A phenylalanine on a surface loop, ringed by lysines and arginines, is the landmark of this site. It belongs to the target, the bacterial UPF0102 protein CEN88_357. The binder is a small helical protein of 94 residues.

Target sequence: MGDARKILGFRGEKRAVQFLVRKNYQILDQNLRLKFGEIDILAADGDDIVIVEVKTKTGDEMGNPLEQIDKKKRKKLLLLAREIYRLYPDRNIRIDAIGIEDNKIDHIKNAVGFE

Starting binder sequence: MSYLQRQYLALIAAVEISRGDEEVRRLYEKHREELERIRRVIESPDYDPNVINKAAEDRLSKVEDDFMMEADEYFAIIFMSFLSGRRYRRLFLR

Computed backbone of the complex, before any changes:
């Protein structure tokens, strides 16, 4: 746990929240700890409950948050989605990704699950 | 349908679609007795879907957790799709 990485992650999540609010999402929770892991942002998009994974782009991959979410993380997000389903069983649960790079924000809806 | 019925039927449907997967078969055999117990509860003439059976829900939840943790991503996606009742654009049986 380095201070620089924590600061970058915190700033990225803050920017993602502001972005979602401007798109009229309701922020339900942030950094929500559950049995199988932590959700960066939990939001509502109308009738959808949305799990939002925030990724600050510091690696080799560009412009595609889906390519930055490896198989192990996608599996964990699906486990978290089932936990959220237990809380909102009559709502649609969706997993989105937000990629943040310097002056760009990419939002991929349904980043995990079926296309 | 009750919450218990939805969860049970979704899990069984996902297992059936994934029956070619060796790990899914192992998980089913591991939990077969509990799943049969839950089936008998749901199928009982006396079953009331408006009455919450928390004990059965908790037992099934543990089975669900094991499948979600041990089976692959594909199984998890199939199970979640049955829970939501949503049709997905990608075909599972292609």
């Amino acid at each position: 746990m380095g201070d620089a990485r924590k600061i970058l992650g915190f700033r990225g999540e803050k920017r993602a929240v502001q972005f979602l609010v401007r798109k009229n999402y309701q922020i339900l929770d942030q950094n929500l700890r559950l049995k199988f892991g932590e959700i960066d942002i939990l939001a509502a998009d109308g009738d959808d409950i949305v799990i939002v994974e925030v990724k600050t782009k510091t690696g080799d991959e560009m412009g595609n948050p889906l390519e930055q979410i490896d198989k192990k993380k996608r599996k964990k997000l699906l486990l978290l989605a089932r936990e959220i389903y237990r809380l909102y069983p009559d709502r649609n649960i969706r997993i989105d990704a937000i990629g943040i790079e310097d002056n760009k924000i990419d939002h991929i809806k349904n980043a995990v699950g079926f296309e | 349908m009750s919450y218990l019925q939805r969860q049970y039927l979704a899990l069984i449907a996902a297992v059936e679609i994934s029956r070619g997967d060796e790990e899914v078969r192992r998980l089913y055999e591991k939990h077969r007795e509990e799943l049969e117990r839950i089936r008998r509860v749901i199928e009982s003439p006396d079953y009331d879907p408006n009455v919450i059976n928390k004990a059965a829900e908790d037992r099934l939840s543990k089975v669900e957790d094991d499948f979600m943790m041990e089976a692959d991503e594909y199984f998890a996606i199939i199970f979640m799709s049955f829970l939501s009742g949503r049709r997905y654009r990608r075909l599972f049986l292609r």

The landmark is the target's Phe36. Around it lie the target's Lys35, Lys75, Arg82 and Arg86, with Leu78, Leu79 and Tyr85 offering greasy or aromatic surface and Phe114 at the far edge. A partner here had to satisfy positive charge and cover apolar patches together. Structures and verdicts alike were computed, not measured, so whether any of these proteins really binds is unknown. Each mutant was compared with the parent sequence, meaning the best design so far.

## Mutant 1: Met80Ala + Ser81Gly + Leu83Met

For this binder, Met80Ala + Ser81Gly + Leu83Met was predicted to hinder binding severely, so the parent sequence stayed as it was. All three residues sit on helix 4. In the parent, Met80 packed on the target's Ala81 and Arg82, Ser81 on Phe114, and Leu83 on Tyr85, which it also met through a backbone hydrogen bond. The mutant's modelled pose was too uncertain to read new contacts from. One inference is that alanine was too short to replace methionine's apolar cover, though the edits were not separated.

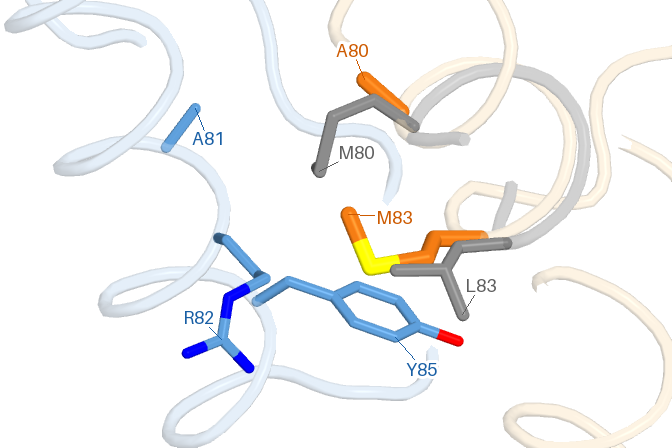
Close-up of Met80Ala and Leu83Met with the target's Ala81, Arg82 and Tyr85; the old side chain is gray, the new one orange and the target's residues blue. Throughout, dashed lines are the polar contacts of just the one model drawn; the text follows the consensus of the predictions, so the two can differ.

## Mutant 2: Gln7Met + Asp65Ser + Met69Val

Affinity annotation (Gln7Met + Asp65Ser + Met69Val): predicted improvement over the parent sequence. The mutant became the new parent. On helix 1, Met7 still packed on the target's Tyr85, as Gln7 had. On helix 3, Asp65 had formed salt bridges with the target's Lys35, Arg82 and Arg86 and packed on Phe36; Ser65 made only faint contact with Phe36 and Arg82. Val69 kept both the packing on Phe36 and the backbone hydrogen bond to Lys75. Losing Asp65's charge pairs would not by itself suggest a gain. Perhaps the binder's Glu64, which picked up a salt bridge with Arg86, made up part of the loss.

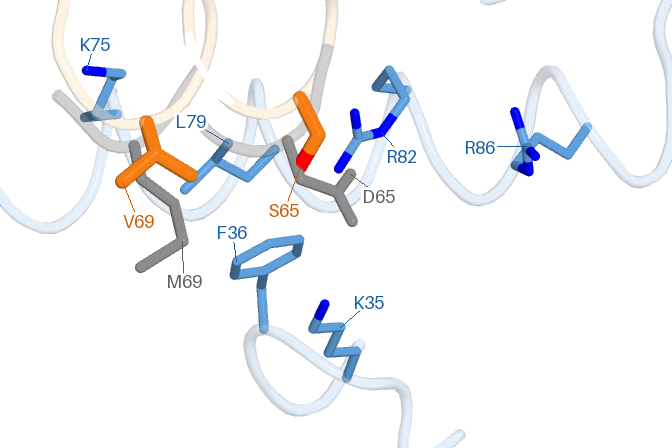
Close-up of Met69Val and Asp65Ser with the target's Lys35, Phe36, Lys75, Leu79, Arg82 and Arg86.

## Mutant 3: Ser61Lys + Arg87Asn

One would expect the Ser61Lys + Arg87Asn variant, compared with the parent sequence, to bind the target more weakly. The parent was kept. Ser61, on helix 3, had hydrogen-bonded to the target's Arg86; Lys61 hardly met it. Residue 87, on helix 5, sat at the margin near the target's Glu115 before and after. The likeliest reason is charge: a lysine was placed beside an arginine, where like charges repel.

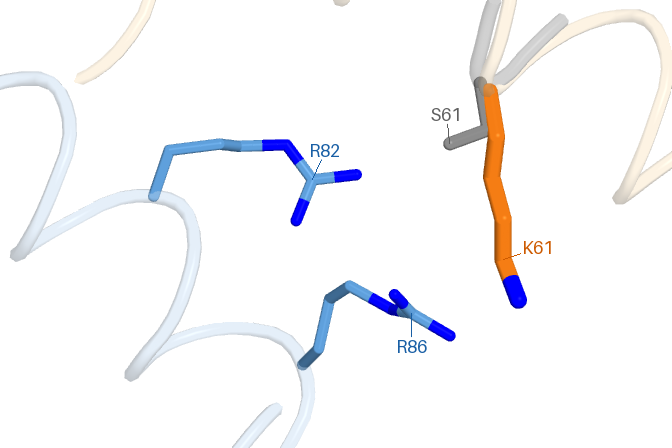
Close-up of Ser61Lys with the target's Arg82 and Arg86.

## Mutant 4: Met7Ile + Met68Val + Arg87Ile

For this binder, Met7Ile + Met68Val + Arg87Ile was predicted to hinder binding by a wide margin, and the parent sequence stood. Met7 had packed on the target's Tyr85. Met68, on helix 3, had packed on Leu79 and given a backbone hydrogen bond to Lys75, while Arg87 only brushed Glu115. No trustworthy pose emerged for the mutant. All three new side chains were apolar, so lost greasiness was not the issue at 7 or 68; valine's smaller size at 68 may have been, but the bundle leaves this open.

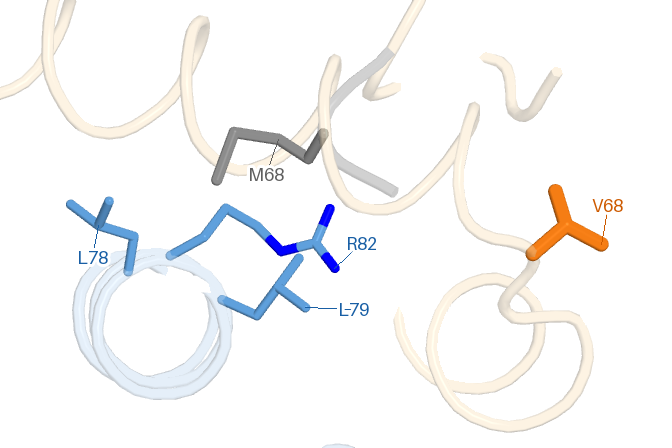
Close-up of Met68Val, the variant laid onto the earlier design's pose, with the target's Leu78, Leu79 and Arg82.

## Mutant 5: Arg6Ala + Glu64Tyr + Arg89His

Affinity annotation (Arg6Ala + Glu64Tyr + Arg89His): large predicted decline from the parent sequence, which was retained. Arg6 had hydrogen-bonded to the target's Tyr85 and paired with Asp90. Glu64 had formed salt bridges with Arg82 and Arg86. Arg89, on helix 5, had packed on Asp90 and hydrogen-bonded to its backbone. The model gave no dependable placement for the replacements. As an inference, the mutant gave up polar and charged partners at several points at once; which loss mattered most cannot be told.

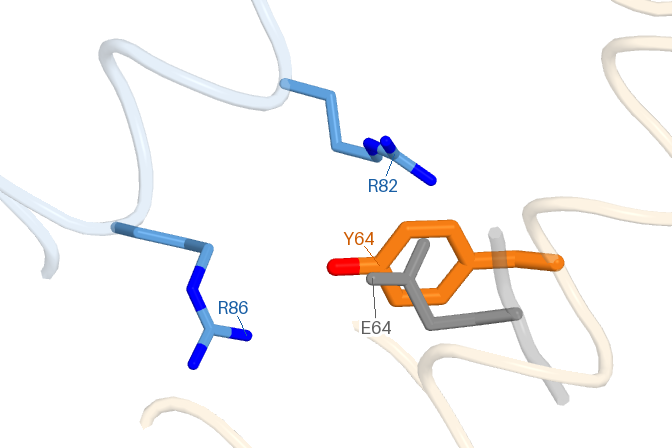
Close-up of Glu64Tyr with the target's Arg82 and Arg86.

## Mutant 6: Arg6Gln + Glu64Ser + Val69Met

One would expect the Arg6Gln + Glu64Ser + Val69Met variant, compared with the parent sequence, to bind the target more tightly. It became the new parent. Gln6 kept the hydrogen bond to the target's Tyr85 but lost the salt bridge with Asp90. Ser64 replaced Glu64's salt bridges with a hydrogen bond to Arg82. Met69 kept its backbone hydrogen bond to Lys75 and exchanged packing on Phe36 for packing on Lys75, Lys76 and Leu79. Nearby, the binder's Glu57 gained a salt bridge with Arg86, and Ser65 now packed on Phe36. The long, apolar methionine may have helped by covering more surface, but no variant isolated it.

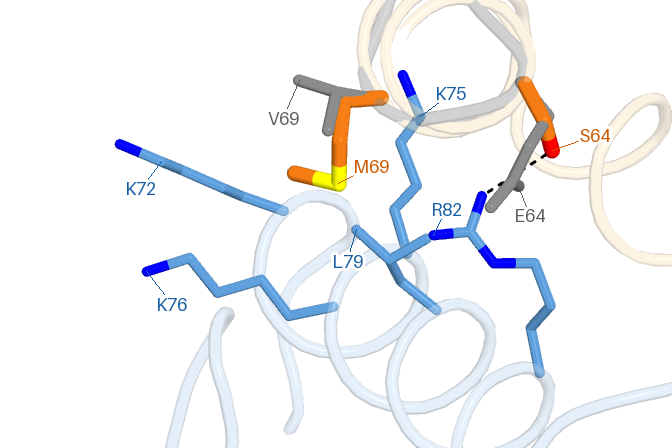
Close-up of Val69Met and Glu64Ser, the old binder laid onto the new pose, with the target's Lys72, Lys75, Lys76, Leu79 and Arg82.

## Mutant 7: Tyr3Phe + Ile52Pro + Ser61Ile

For this binder, Tyr3Phe + Ile52Pro + Ser61Ile was predicted to hinder binding, and the parent sequence was kept. Phe3 still packed on the target's Tyr85 and Arg86, as Tyr3 had. Ile61 still gave a backbone hydrogen bond to Arg82. Pro52, in a loop, lost Ile52's faint touch on Arg86. The clearer losses were elsewhere: Ser65 came off Leu79, and Met69 came off Lys75 and Lys76. That reduced packing may account for the decline, but the contacts don't show which edit caused it.

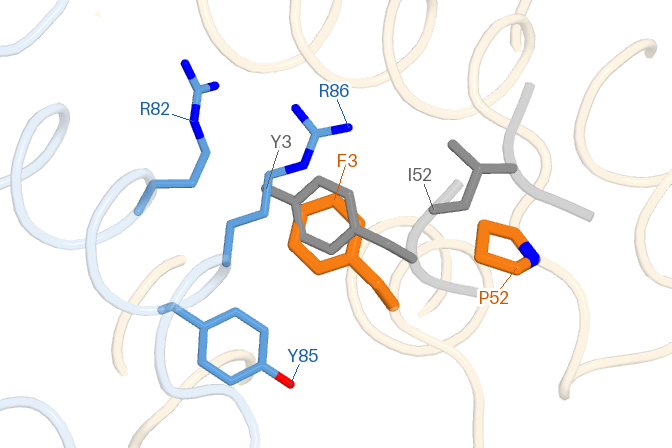
Close-up of Tyr3Phe and Ile52Pro with the target's Arg82, Tyr85 and Arg86.

## Mutant 8: Met68Ser + Ile77Arg + Tyr88Asp

Affinity annotation (Met68Ser + Ile77Arg + Tyr88Asp): large predicted decline from the parent sequence, which was retained. Met68 had packed on the target's Leu78 and Leu79; Ser68 kept only Leu79. Ile77, on helix 4, had covered Leu78, Gly113 and Phe114, whereas Arg77 kept only Leu78 and came close to the target's Arg74. Tyr88, on helix 5, had packed on Phe114; Asp88 found no lasting partner. The common thread, as an inference, is that polar or charged groups replaced apolar and aromatic cover.

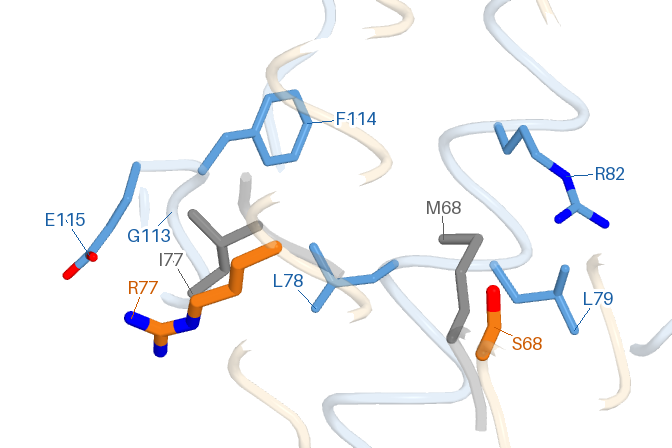
Close-up of Ile77Arg and Met68Ser with the target's Leu78, Leu79, Arg82, Gly113, Phe114 and Glu115.

## Mutant 9: Glu73Lys + Leu91Phe

One would expect the Glu73Lys + Leu91Phe variant, compared with the parent sequence, to bind the target far more weakly. The parent was unchanged. Glu73, at the start of helix 4, had paired with the target's Arg74 and packed on it and on Lys75. Leu91 had no steady contact. The mutant's pose could not be trusted in detail. Reversing the charge at 73 probably set lysine against a positive patch.

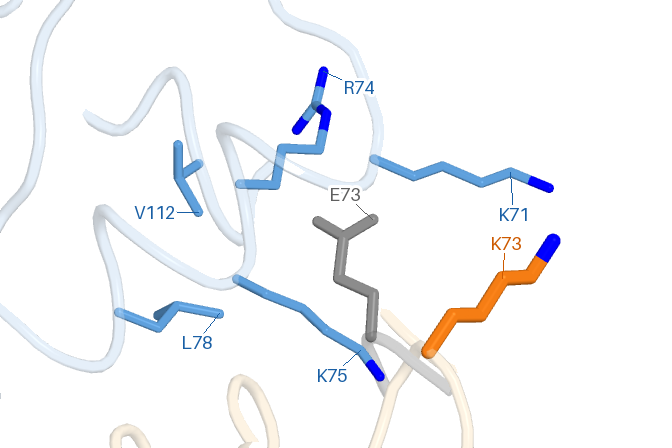
Close-up of Glu73Lys with the target's Lys71, Arg74, Lys75, Leu78 and Val112.

## Mutant 10: Asp72Leu + Tyr88Leu

For this binder, Asp72Leu + Tyr88Leu was predicted to hinder binding strongly, and the parent sequence stood. Asp72, in the loop before helix 4, had lightly touched the target's Lys75; Tyr88 had packed on Phe114. The model did not settle on a reliable pose. Leucine is apolar but not aromatic, so losing a ring beside Phe114 is one possible reason, and losing a negative charge near Lys75 is another.

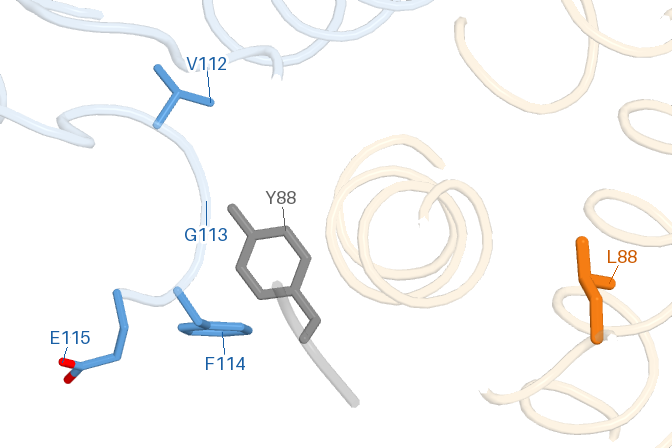
Close-up of Tyr88Leu, the variant laid onto the earlier design's pose, with the target's Val112, Gly113, Phe114 and Glu115.

## Mutant 11: Glu73Arg + Ser84His

Affinity annotation (Glu73Arg + Ser84His): large predicted decline from the parent sequence, which was kept. Glu73 had held its salt bridge with the target's Arg74, and Ser84, further along helix 4, had packed on Tyr85. Again no firm pose was available. Arginine, like the lysine tried earlier at 73, would have faced the target's positive charges; that remains the simplest inference, with Ser84His as an untested contributor.

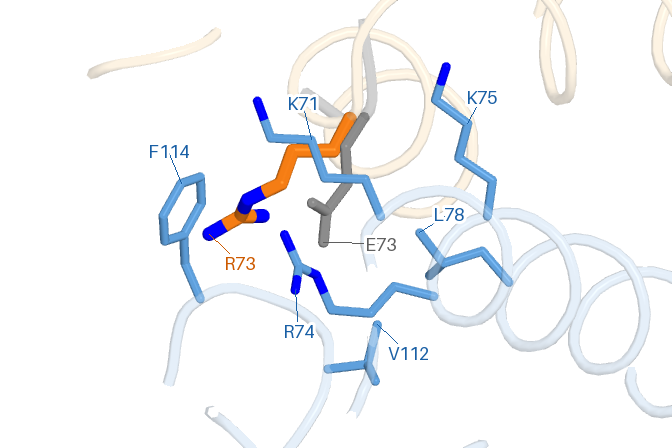
Close-up of Glu73Arg, the variant laid onto the earlier design's pose, with the target's Lys71, Arg74, Lys75, Leu78, Val112 and Phe114.

## Mutant 12: Ile52Tyr + Tyr74Arg

One would expect the Ile52Tyr + Tyr74Arg variant, compared with the parent sequence, to bind the target more tightly. It became the new parent. Tyr52 grazed the target's Arg86 much as Ile52 had. On helix 4, the binder's Tyr74 had packed on Phe114, while its replacement, Arg74, made no steady contact. Elsewhere, the binder's Met80 gained packing on Leu78 and Leu83 gained packing on Arg82. Those gains fit the prediction, but the edited residues' own contacts do not explain it.

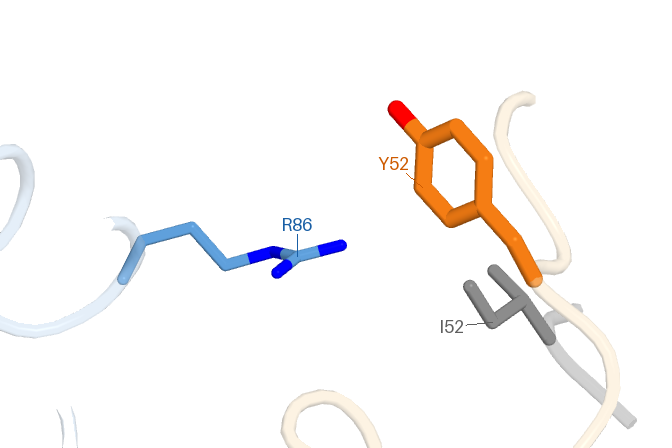
Close-up of Ile52Tyr with the target's Arg86.

## Mutant 13: Ser61Gln + Met69Gln + Met80Tyr

For this binder, Ser61Gln + Met69Gln + Met80Tyr was predicted to hinder binding severely, and the parent sequence stayed. Ser61 had given a backbone hydrogen bond to the target's Arg82. Met69 had packed on Lys75, Lys76 and Leu79, and Met80 on Leu78, Ala81, Arg82 and Phe114. The replacements had no well-defined pose. Two methionines in the packed area were lost together, one to a polar side chain and one to a bulky ring, which plausibly disturbed the fit.

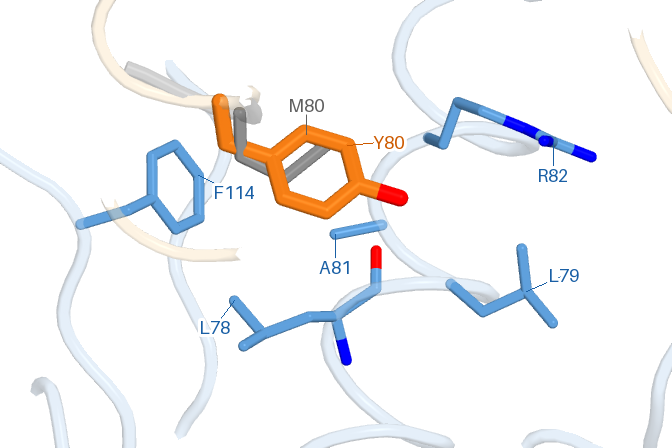
Close-up of Met80Tyr, the variant laid onto the earlier design's pose, with the target's Leu78, Leu79, Ala81, Arg82 and Phe114.

## Mutant 14: Ser65Arg + Met80Gln + Arg86Phe

Affinity annotation (Ser65Arg + Met80Gln + Arg86Phe): large predicted decline from the parent sequence, which was retained. Ser65 had packed on the target's Phe36 and Leu79 and hydrogen-bonded to Arg82. Met80 had covered its apolar patch, and the binder's Arg86 had hydrogen-bonded to Asn92 and packed on Glu115. The mutant's pose was unresolved. Arginine at 65 would have brought positive charge towards Arg82, a likely but unisolated problem.

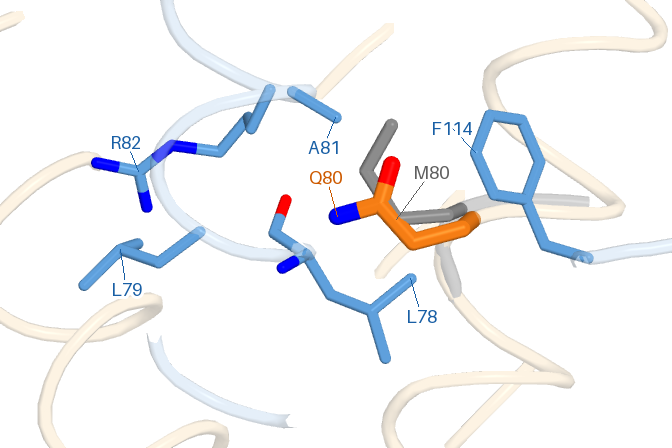
Close-up of Met80Gln, the variant laid onto the earlier design's pose, with the target's Leu78, Leu79, Ala81, Arg82 and Phe114.

## Mutant 15: Ala76Tyr + Arg86His

One would expect the Ala76Tyr + Arg86His variant, compared with the parent sequence, to bind the target far more weakly. The parent was kept. Ala76, on helix 4, had packed on the target's Leu78. In the mutant the binder was modelled in a different pose, where Tyr76 packed on Lys14 and hydrogen-bonded to Gln30, and His86 had no steady contact. Tyrosine's bulk may have been too much for the space alanine had filled.

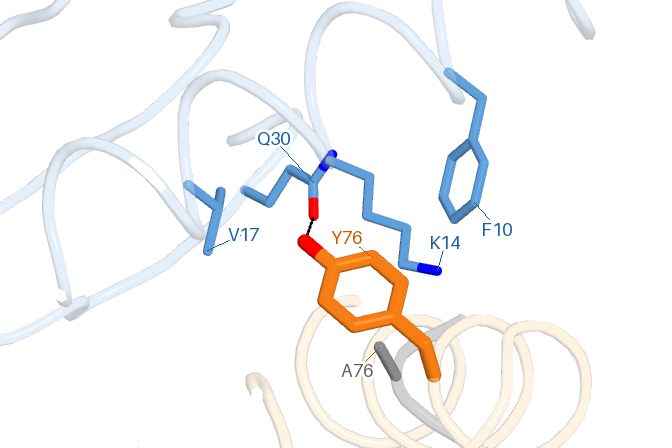
Close-up of Ala76Tyr, the old binder laid onto the new pose, with the target's Phe10, Lys14, Val17 and Gln30.

## Mutant 16: Met69Gln + Asp72Glu + Arg87Phe

For this binder, Met69Gln + Asp72Glu + Arg87Phe was predicted to hinder binding by a wide margin, and the parent sequence stood. Gln69 kept the backbone hydrogen bond to the target's Lys75 and the packing on Leu79, but lost its packing on Lys75 and Lys76. Glu72 stayed marginal. Phe87 gained packing on Leu78, Ile93 and Ile95, yet Met80 came off Leu78 and Phe114. The new contacts evidently did not compensate; polar glutamine in methionine's place is one plausible reason.

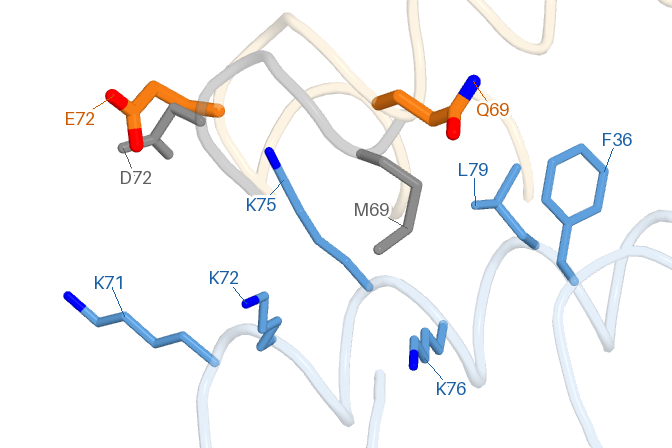
Close-up of Met69Gln and Asp72Glu with the target's Phe36, Lys71, Lys72, Lys75, Lys76 and Leu79.

## The final design

The best design was therefore the parent left by Ile52Tyr + Tyr74Arg, predicted to be far better than the start. It differed from the start by Arg6Gln, Gln7Met, Ile52Tyr, Glu64Ser, Asp65Ser and Tyr74Arg; position 69 had returned to methionine.

Final binder sequence: MSYLQQMYLALIAAVEISRGDEEVRRLYEKHREELERIRRVIESPDYDPNVYNKAAEDRLSKVSSDFMMEADERFAIIFMSFLSGRRYRRLFLR

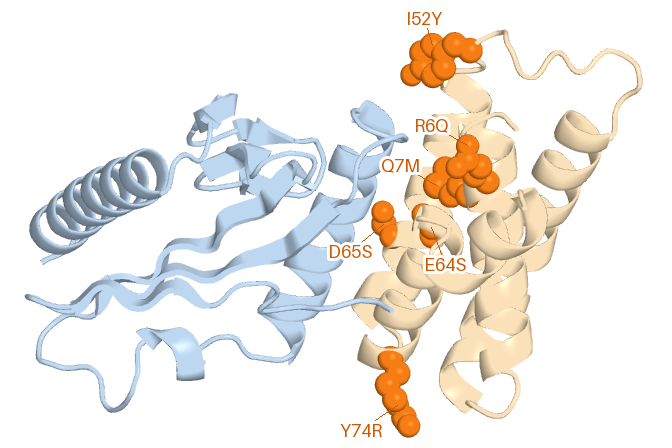
The whole final complex, with the target pale blue, the binder pale orange and the side chains that differ from the start shown as orange spheres.

## What this target wants from a binder

The predictions favor an apolar core on helices 3 and 4. Met68, Met69, Ala76, Ile77 and Met80 carried it, covering the target's Leu78, Leu79, Ala81 and the flanks of its lysines and arginines. Alanine, tyrosine and glutamine at 80 all came in strongly declining mutants, as did valine and serine at 68 and glutamine at 69. Valine at 69 did appear in one improvement, so methionine is favored there rather than required. Position 76 seems to want a small residue.

Around that core, the predictions favor small polar residues at 64 and 65, near the target's Arg82, and serine at 61, where lysine, isoleucine and glutamine all accompanied declines. Glutamine at 6 could hold Tyr85. Negative charge was best supported at 73, opposite the target's Arg74: both reversals to positive charge declined sharply. Yet more acid was not always better, since Asp65 and Glu64 were both replaced within improving mutants.

What to avoid, then, is positive charge facing the target's basic patch, polar groups in place of the core methionines, and bulk at 76. Keeping the binder's Arg86 and Tyr88 also looks prudent. Almost every lesson rests on edits made together, so each is a computed tendency that single edits, and then experiments, would need to test.